Designing a minibinder for the copper chaperone PCu(A)C

The target is the copper chaperone PCu(A)C from Pseudomonadota.

Target sequence: MLGLFSRRRLMVALASAVAASAAWAQPVVQVQDAWARATVPGQGATGAFMTLMAPQGATLVGVSSPTATAELHEMAMDGNVMRMRPLASLALPPGQAVTLKPGGLHVMLLDLKAPLAAGTTLPLTLQLRDAKGATTALDVQVTVRALNGGAMGQGMGHGPAHGR

Starting binder: QSQEELKDAILEFLPILVYLLEKNGQTISREDVQELKSLSKDLERALRFIKKLYEKYKGKISDEDRREIEEMLDEFEEFFRRRQ

Folding the sequences together gives this model.
């Protein structure tokens, strides 16, 4: 009979490994419903939107994409005019959803290298600072949506770009 | 559901419009933004108002940015046409 001690050490090691693996698998930020509006030919800018939740809190400190210039913005009233204000960072309080939505906080995608066709995806990287101050990157696939949010055939039916 | 789809389409358009106007040294007033948002339940009125705004600004923006807005307006009109 190999001893009960070997089984206890194995169970402790397995429990520790499982706990460590679960902690390693937990994302700093959970991303839901990441999407961007499809573009027409010649359109050089569009918005991207998502919901972010950091279970332990985090700060979004930057956004980037290999296929566009990405900037974090908010729409705000400045006196009697609407302004688009760039943000260097966005706080994500612990356990609270922060929604980037049309008409509010959003990502602007600028200098688009190609049209964004409905039904495709666009890579976006979120630069995050966690509650401990460590910087991490989170890769997100952003779903491109047609006007109306769901019709798959609409984005592919755009005509050619207007002539000069 | 179609009223909500119209509201979403207007709100998706708004940041692009504001970006293009600011790029050209133009701003949109609080009154015009609030009127645009209030028209989210009436696509025909929203289209007319957006075209009226476009006419106000088209001589004050670059040819490239003007063409971009015109293409987006064409997409908006297509969206409306499908709803009839």
């Amino acid at each position: 009979m190999l001893g009960l001690f070997s089984r206890r050490r194995l169970m402790v090691a397995l429990a520790s490994a499982v706990a460590a693996s679960a902690a390693w698998a937990q994302p700093v930020v959970q991303v839901q419903d990441a999407w961007a509006r499809a573009t027409v030919p010649g359109q050089g800018a569009t918005g991207a939107f998502m919901t972010l939740m950091a279970p332990q809190g985090a700060t979004l400190v930057g956004v980037s994409s290999p296929t566009a210039t990405a900037e974090l913005h908010e729409m705000a009233m400045d006196g009697n005019v609407m302004r688009m204000r760039p943000l260097a960072s966005l706080a994500l309080p612990p356990g609270q959803a922060v929604t980037l939505k049309p008409g509010g906080l959003h990502v602007m995608l600028l200098d688009l290298k190609a049209p964004l066709a409905a039904g495709t995806t666009l890579p976006l990287t979120l630069q995050l600072r966690d509650a401990k101050g460590a910087t991490t990157a989170l890769d997100v696939q952003v779903t491109v949506r047609a006007l109306n949010g769901g019709a798959m055939g609409q984005g592919m039916g755009h005509g050619p770009a207007h002539g000069r | 559901q179609s009223q909500e789809e119209l509201k979403d389409a207007i709100l998706e358009f708004l940041p692009i419009l504001v970006y293009l106007l600011e790029k050209n040294g133009q701003t949109i007033s609080r009154e015009d933004v609030q009127e645009l948002k209030s028209l989210s339940k009436d696509l025909e009125r929203a289209l007319r108002f957006i075209k009226k705004l476009y006419e106000k600004y088209k001589g004050k923006i670059s040819d490239e940015d003007r063409r971009e807005i015109e293409e987006m307006l064409d997409e908006f009109e297509e969206f409306f046409r499908r709803r009839q």

All structures and effects described here come from computation, and none from experiment.

1. The first candidate is E75Q, in the binder's fourth helix, where the glutamate forms a salt bridge with target R37 and rests against V40 and L147. With this replacement, predicted binding should strengthen, and E75Q is carried forward. The glutamine keeps only the V40 contact. Losing a salt bridge is no obvious advantage, but binder E12 also pairs with R37, so a second acid may be an unnecessary charge beside a hydrophobic patch.

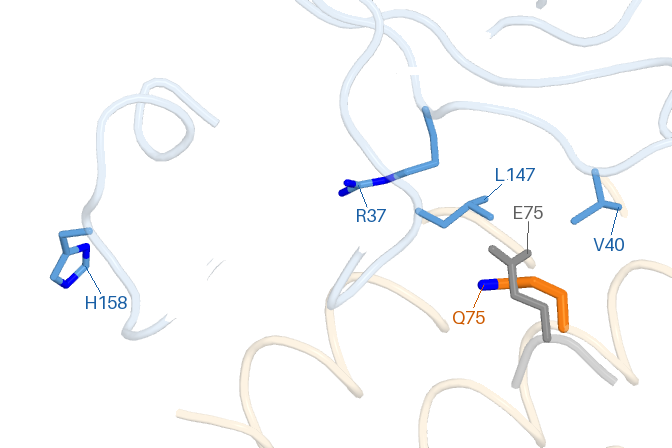
E75Q with target R37, V40 and L147, the old side chain in gray, the new one in orange and the target in blue. In every panel, a dashed line is a polar contact in that particular model; only those that persist from model to model count as bonds in the text.

2. V33I/F79N changes a second-helix valine that touches target M82 and a fourth-helix phenylalanine lying against target N148 and G149. Versus the best design so far, this candidate is predicted to be the weaker binder. I33 still meets M82, while N79 leaves its loop partners for target M152. Giving up a broad aromatic face is the likelier cost, though neither replacement is tested alone.

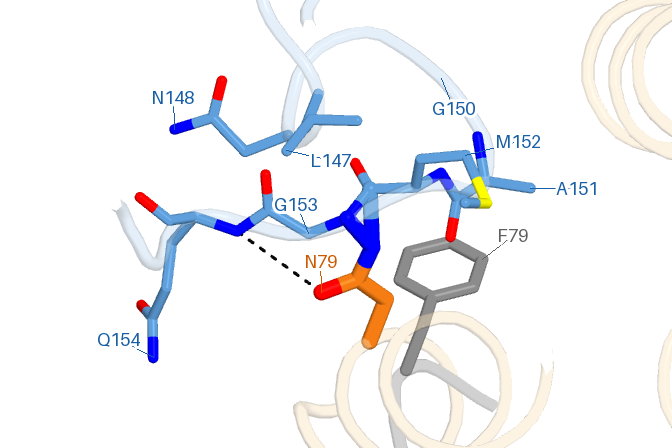
F79N with the target loop that includes L147, N148 and M152.

3. E68Y replaces a fourth-helix glutamate that touches target G42 and Q43 and hydrogen-bonds to the backbone of G44 and A45. Modeling suggests a large loss of affinity. The tyrosine reaches target V40 and bonds to Q43, but the backbone bonds vanish, as do the contacts of binder I16 with A45 and binder M72 with Q43. A carboxylate suits exposed backbone amides, whereas the bulky ring may disturb the fit around this loop.

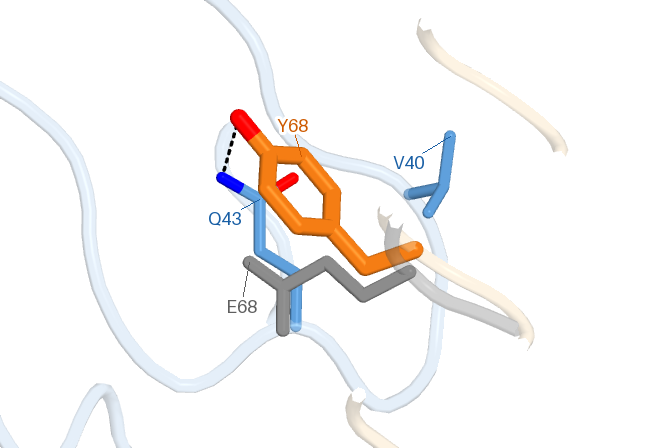
E68Y with target V40 and Q43, the old binder superimposed on the new pose.

4. P15M/T27L alters a first-helix proline touching target M75, M84 and H106, and a loop threonine touching target V81. Under this pair, predicted binding is better, and both are kept. M15 spreads across target F49, M75, P102, G103 and H106. L27 adds target R83, which now also forms a salt bridge with binder E22. A flexible methionine plausibly fills this largely nonpolar surface more fully than proline, but the credit belongs to the pair.

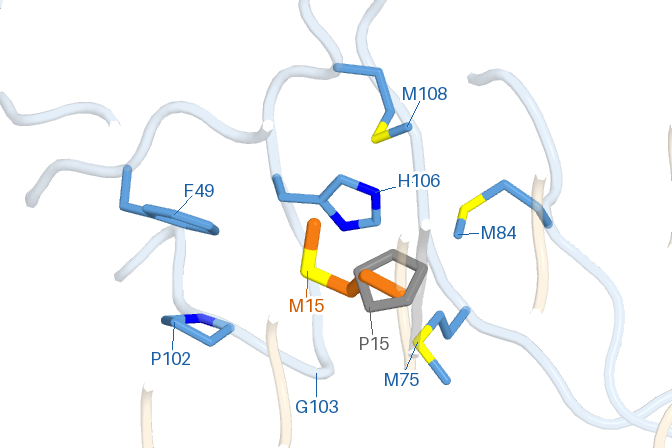
P15M among target F49, M75, M84, P102, G103 and H106.

5. E22Q neutralizes the first-helix glutamate that pairs with target R83 and hydrogen-bonds to the backbone of M84. When it is applied, binding is expected to stay about the same, so E22 remains. The glutamine loses R83 but preserves the backbone bond and lies against M84. The charge therefore seems dispensable, at least while that bond survives.

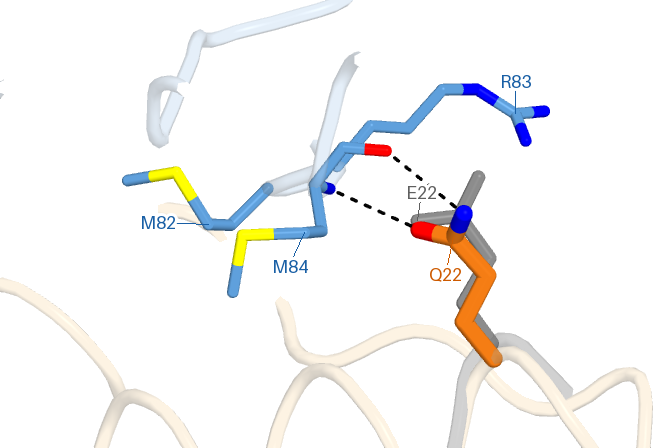
E22Q beside target M82, R83 and M84.

6. Next comes Q1S/L11G/V18I/Q75T. Binder Q1 has no lasting partner, L11 touches target P102, V18 sits against target M82, R83 and M84, and Q75 meets target V40 and L147. Compared with the best design so far, this candidate is predicted to bind more weakly. S1 stays free, G11 scarcely reaches P102, I18 loses R83, and T75 exchanges L147 for M152. Glycine removes a hydrophobic side chain and tends to loosen a helix, making it a reasonable but unproven suspect.

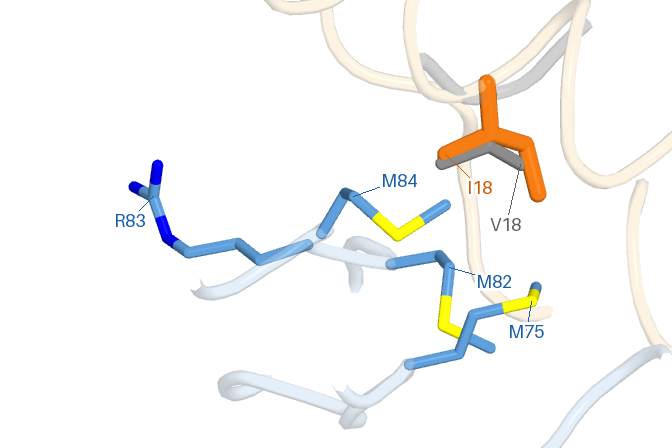
V18I with target M75, M82, R83 and M84.

7. In E5H/M15Y/E68Y/F79Q, the old E5 only grazes target N148, and M15 covers the target surface around F49 and H106. Binder E68 bonds to the G44 and A45 backbone, and F79 lies against target L147 and N148. The modeled affinity falls steeply. H5 touches G149, and Y15 gains backbone bonds to G103 and G104 but loses F49. Y68 again gives up its backbone bonds, and Q79 loses L147. Since E68Y is already very costly alone, this says little about tyrosine at position 15.

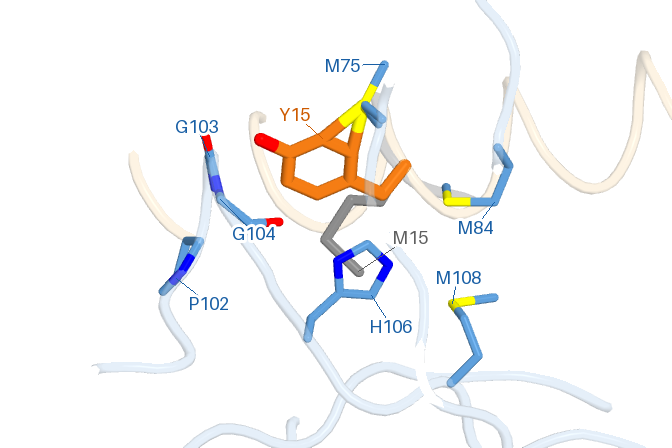
M15Y with target M75, M84, P102, G103, G104 and H106.

8. D8F/R30Q changes a first-helix aspartate touching target P102 and an arginine in the second helix. That arginine lies along target M77 and N80, bonds to the G79 backbone, and shares a main-chain bond with N80. Under these replacements, binding is predicted to be much worse. F8 still touches P102, and Q30 keeps everything except the G79 bond. So small a change in contacts does not explain so large a drop, and either replacement could be responsible.

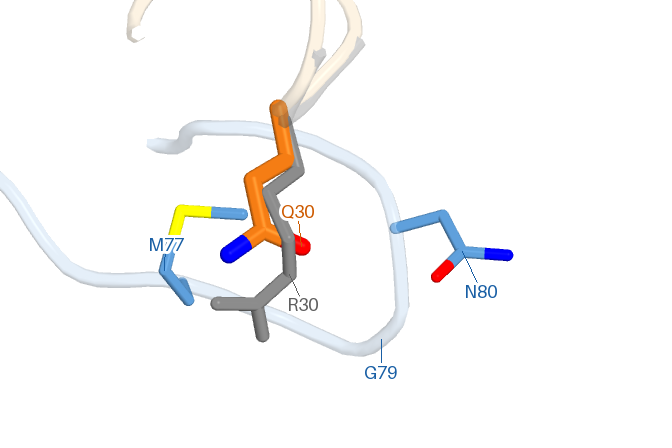
R30Q with target M77, G79 and N80.

9. S29A removes the hydroxyl from a binder loop serine that only brushes target N80 and V81. Modeled binding should persist essentially unchanged, and the replacement is not adopted. The alanine is just as peripheral. Neighboring binder R30 loses its bond to target G79 here at no apparent cost, which argues against that bond alone explaining the previous result.

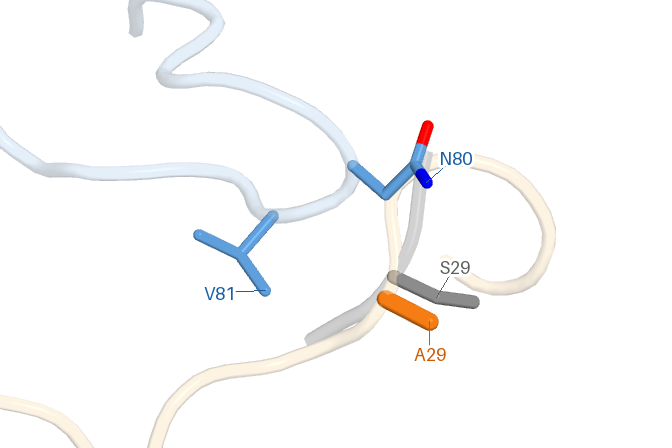
S29A near target N80 and V81.

10. L27D/I28F/R30L/F76L mostly concerns the binder segment running along the target's N80 to R83 stretch. L27 touches V81 and R83, I28 shares a main-chain bond with M82, and R30 engages M77, G79 and N80; farther away, binder F76 meets target L147. Against the best design so far, this is expected to be the weaker binder. D27 gains a salt bridge to R83 and F28 leans on M82, while L30 loses the G79 bond and L76 nearly lets go of L147. The added contacts apparently cannot offset losing leucine at 27, arginine at 30 or the ring at 76.

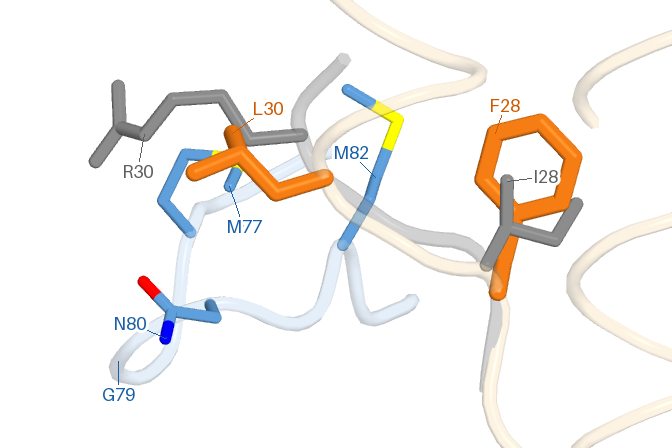
R30L and I28F with target M77, G79, N80 and M82.

11. A9R/L20Y enlarges two first-helix residues: A9 is in marginal contact with target R37 and L147, and L20 has no stable partner. Modeling suggests that affinity holds about steady, so the best design so far stands. R9 contacts both target residues and bonds to the L147 backbone, while Y20 reaches target A45. These gains may be canceled by the positive charge now next to R37, and by binder E68 losing its hold on Q43 and A45.

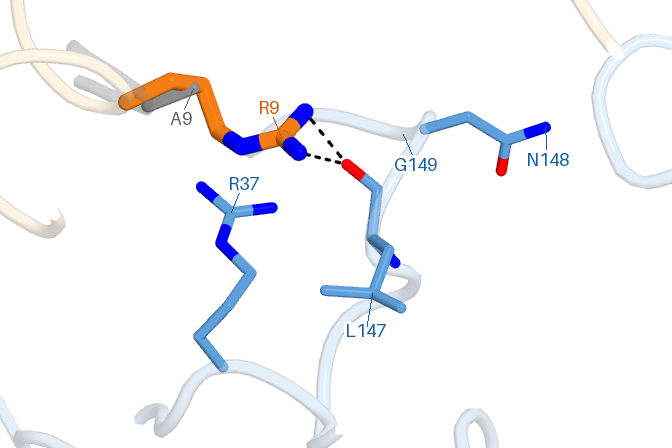
A9R with target R37, L147, N148 and G149.

12. L27I/R30T puts beta-branched side chains in place of the leucine on target V81 and R83 and the arginine on target M77, G79 and N80. Under this pair, predicted binding is worse. I27 keeps the same partners, but T30 merely touches N80, losing M77, the G79 bond and the main-chain bond to N80. The contacts point to position 30, where threonine is probably too short to span this target loop.

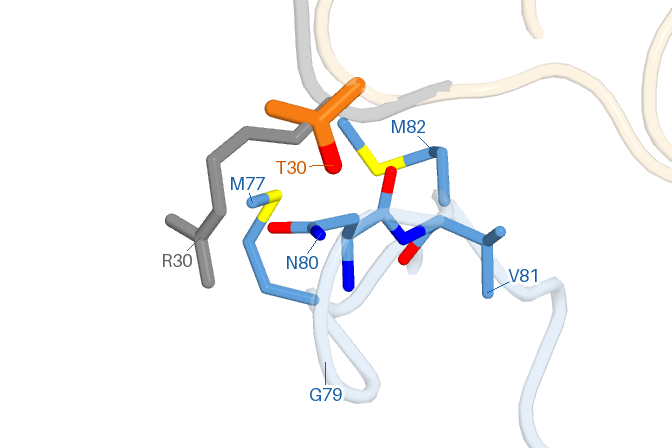
R30T with target M77, G79, N80, V81 and M82.

13. S29G/M72V shortens the peripheral serine near target N80 and V81 and a fourth-helix methionine touching target Q43. With both applied, binding is expected to remain much as it is, and neither is kept. G29 stays at the margin and V72 still reaches Q43. Binder L11, M15 and V18 pick up target G103, M84 and M75, respectively, without evident benefit. Both replaced positions seem to tolerate smaller residues.

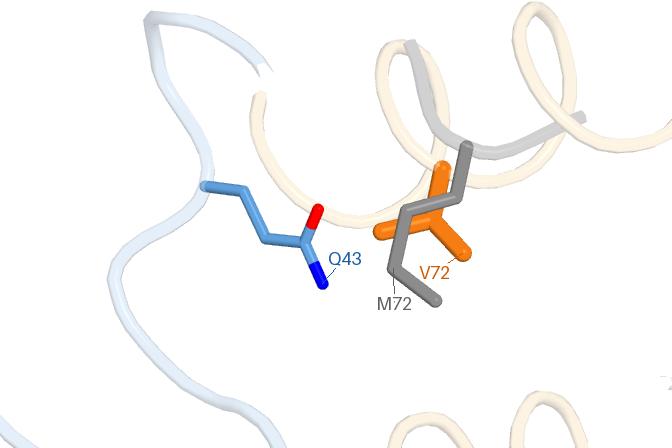
M72V beside target Q43.

14. I16P replaces a first-helix isoleucine resting against target A45 and T46. Versus the best design so far, this candidate is predicted to be a far weaker binder. The proline only skims target Q43, A45 and M108, and binder D8 and Q75 lose P102 and L147, respectively. In this setting, the likely problem is that nothing makes up for the isoleucine's packing, and proline may also bend the helix.

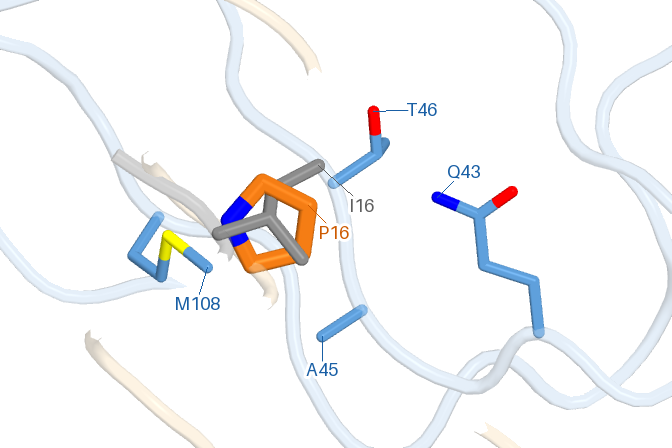
I16P with target Q43, A45, T46 and M108.

15. M15P/E22T/I28V/S29K restores the original proline in place of the methionine covering target F49, M75, P102, G103 and H106. It also changes E22, which engages target R83 and M84, I28, whose backbone bonds to target M82, and the peripheral S29. Modeling suggests a severe loss of affinity. No reliable bound arrangement emerges, so the new contacts cannot be read. The starting design accommodates P15, so that reversion is unlikely to be the whole explanation.

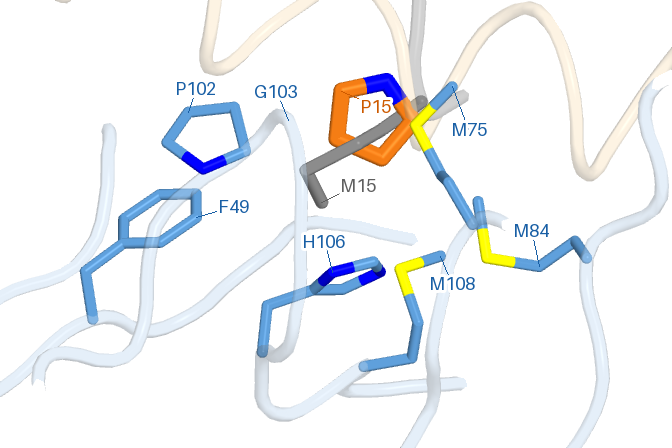
M15P with target F49, M75, M84, P102, G103 and H106.

16. A9R/I16P/L20Y/K37Y revisits A9, barely within reach of target R37 and L147, I16, on target A45 and T46, and the unengaged L20. It also changes binder K37, in the second helix, which grazes target G103. Under this combination, predicted binding is better, and all four are kept. The binder shifts on the target. R9 bonds to the L147 backbone despite lying near R37, Y20 touches A45, P16 makes only glancing contacts, and Y37 has no steady partner. Given that I16P alone is very costly and A9R/L20Y is neutral, the replacements seem to depend on one another. Y20 may cover the A45 contact that I16 gives up, but the role of K37Y is not isolated.

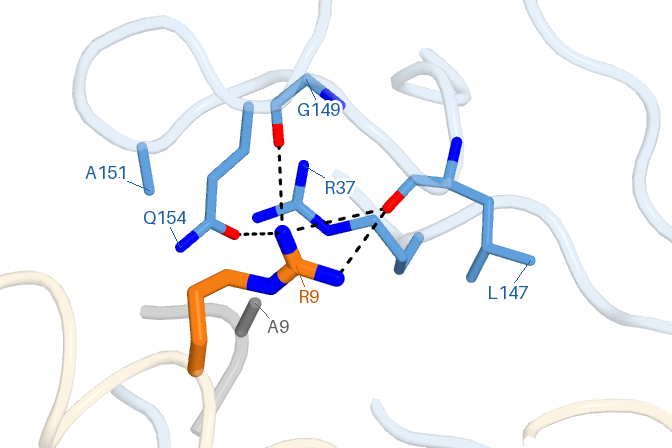
A9R with target R37, L147, G149 and A151.

This last candidate is the best overall, combining A9R/P15M/I16P/L20Y/T27L/K37Y/E75Q. It is predicted to bind far better than the starting design, with a confidently modeled interface.

Final binder: QSQEELKDRILEFLMPLVYYLEKNGQLISREDVQELYSLSKDLERALRFIKKLYEKYKGKISDEDRREIEEMLDQFEEFFRRRQ

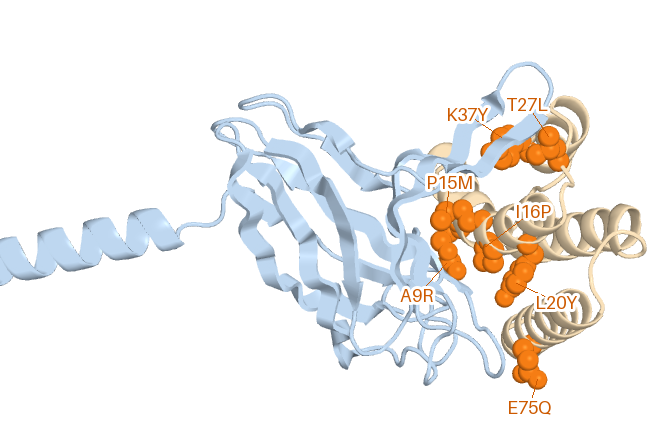
The final complex, with the target in pale blue, the binder in pale orange and side chains that differ from the start as orange spheres.

The predictions favor a binder whose first helix lays hydrophobic side chains across the target's methionine-rich sheet and the adjoining P102 loop. Binder L11, L14, M15, V18 and Y19 do this, with the long, flexible M15 spanning target F49, M75, M84, P102 and H106. Polar residues flank them: binder E12 pairs with target R37, and position 22 bonds to the M84 backbone as either glutamate or glutamine.

Along the target's N80 to R83 stretch, the models favor main-chain bonds from binder positions 28 and 30, leucine at 27 and arginine at 30. Every candidate replacing that arginine fares worse, though always with other changes. On the fourth helix, they favor neutral glutamine at 75 and retaining the phenylalanines at 76 and 79 against target L147. Binder positions 29 and 72 appear forgiving.

The replacements to avoid, on these predictions, are tyrosine at binder position 68 and proline at 16 by itself, and probably glycine at 11 and small polar residues at 79. Proline at 16 is favored only together with R9, Y20 and Y37, in the shifted pose they share.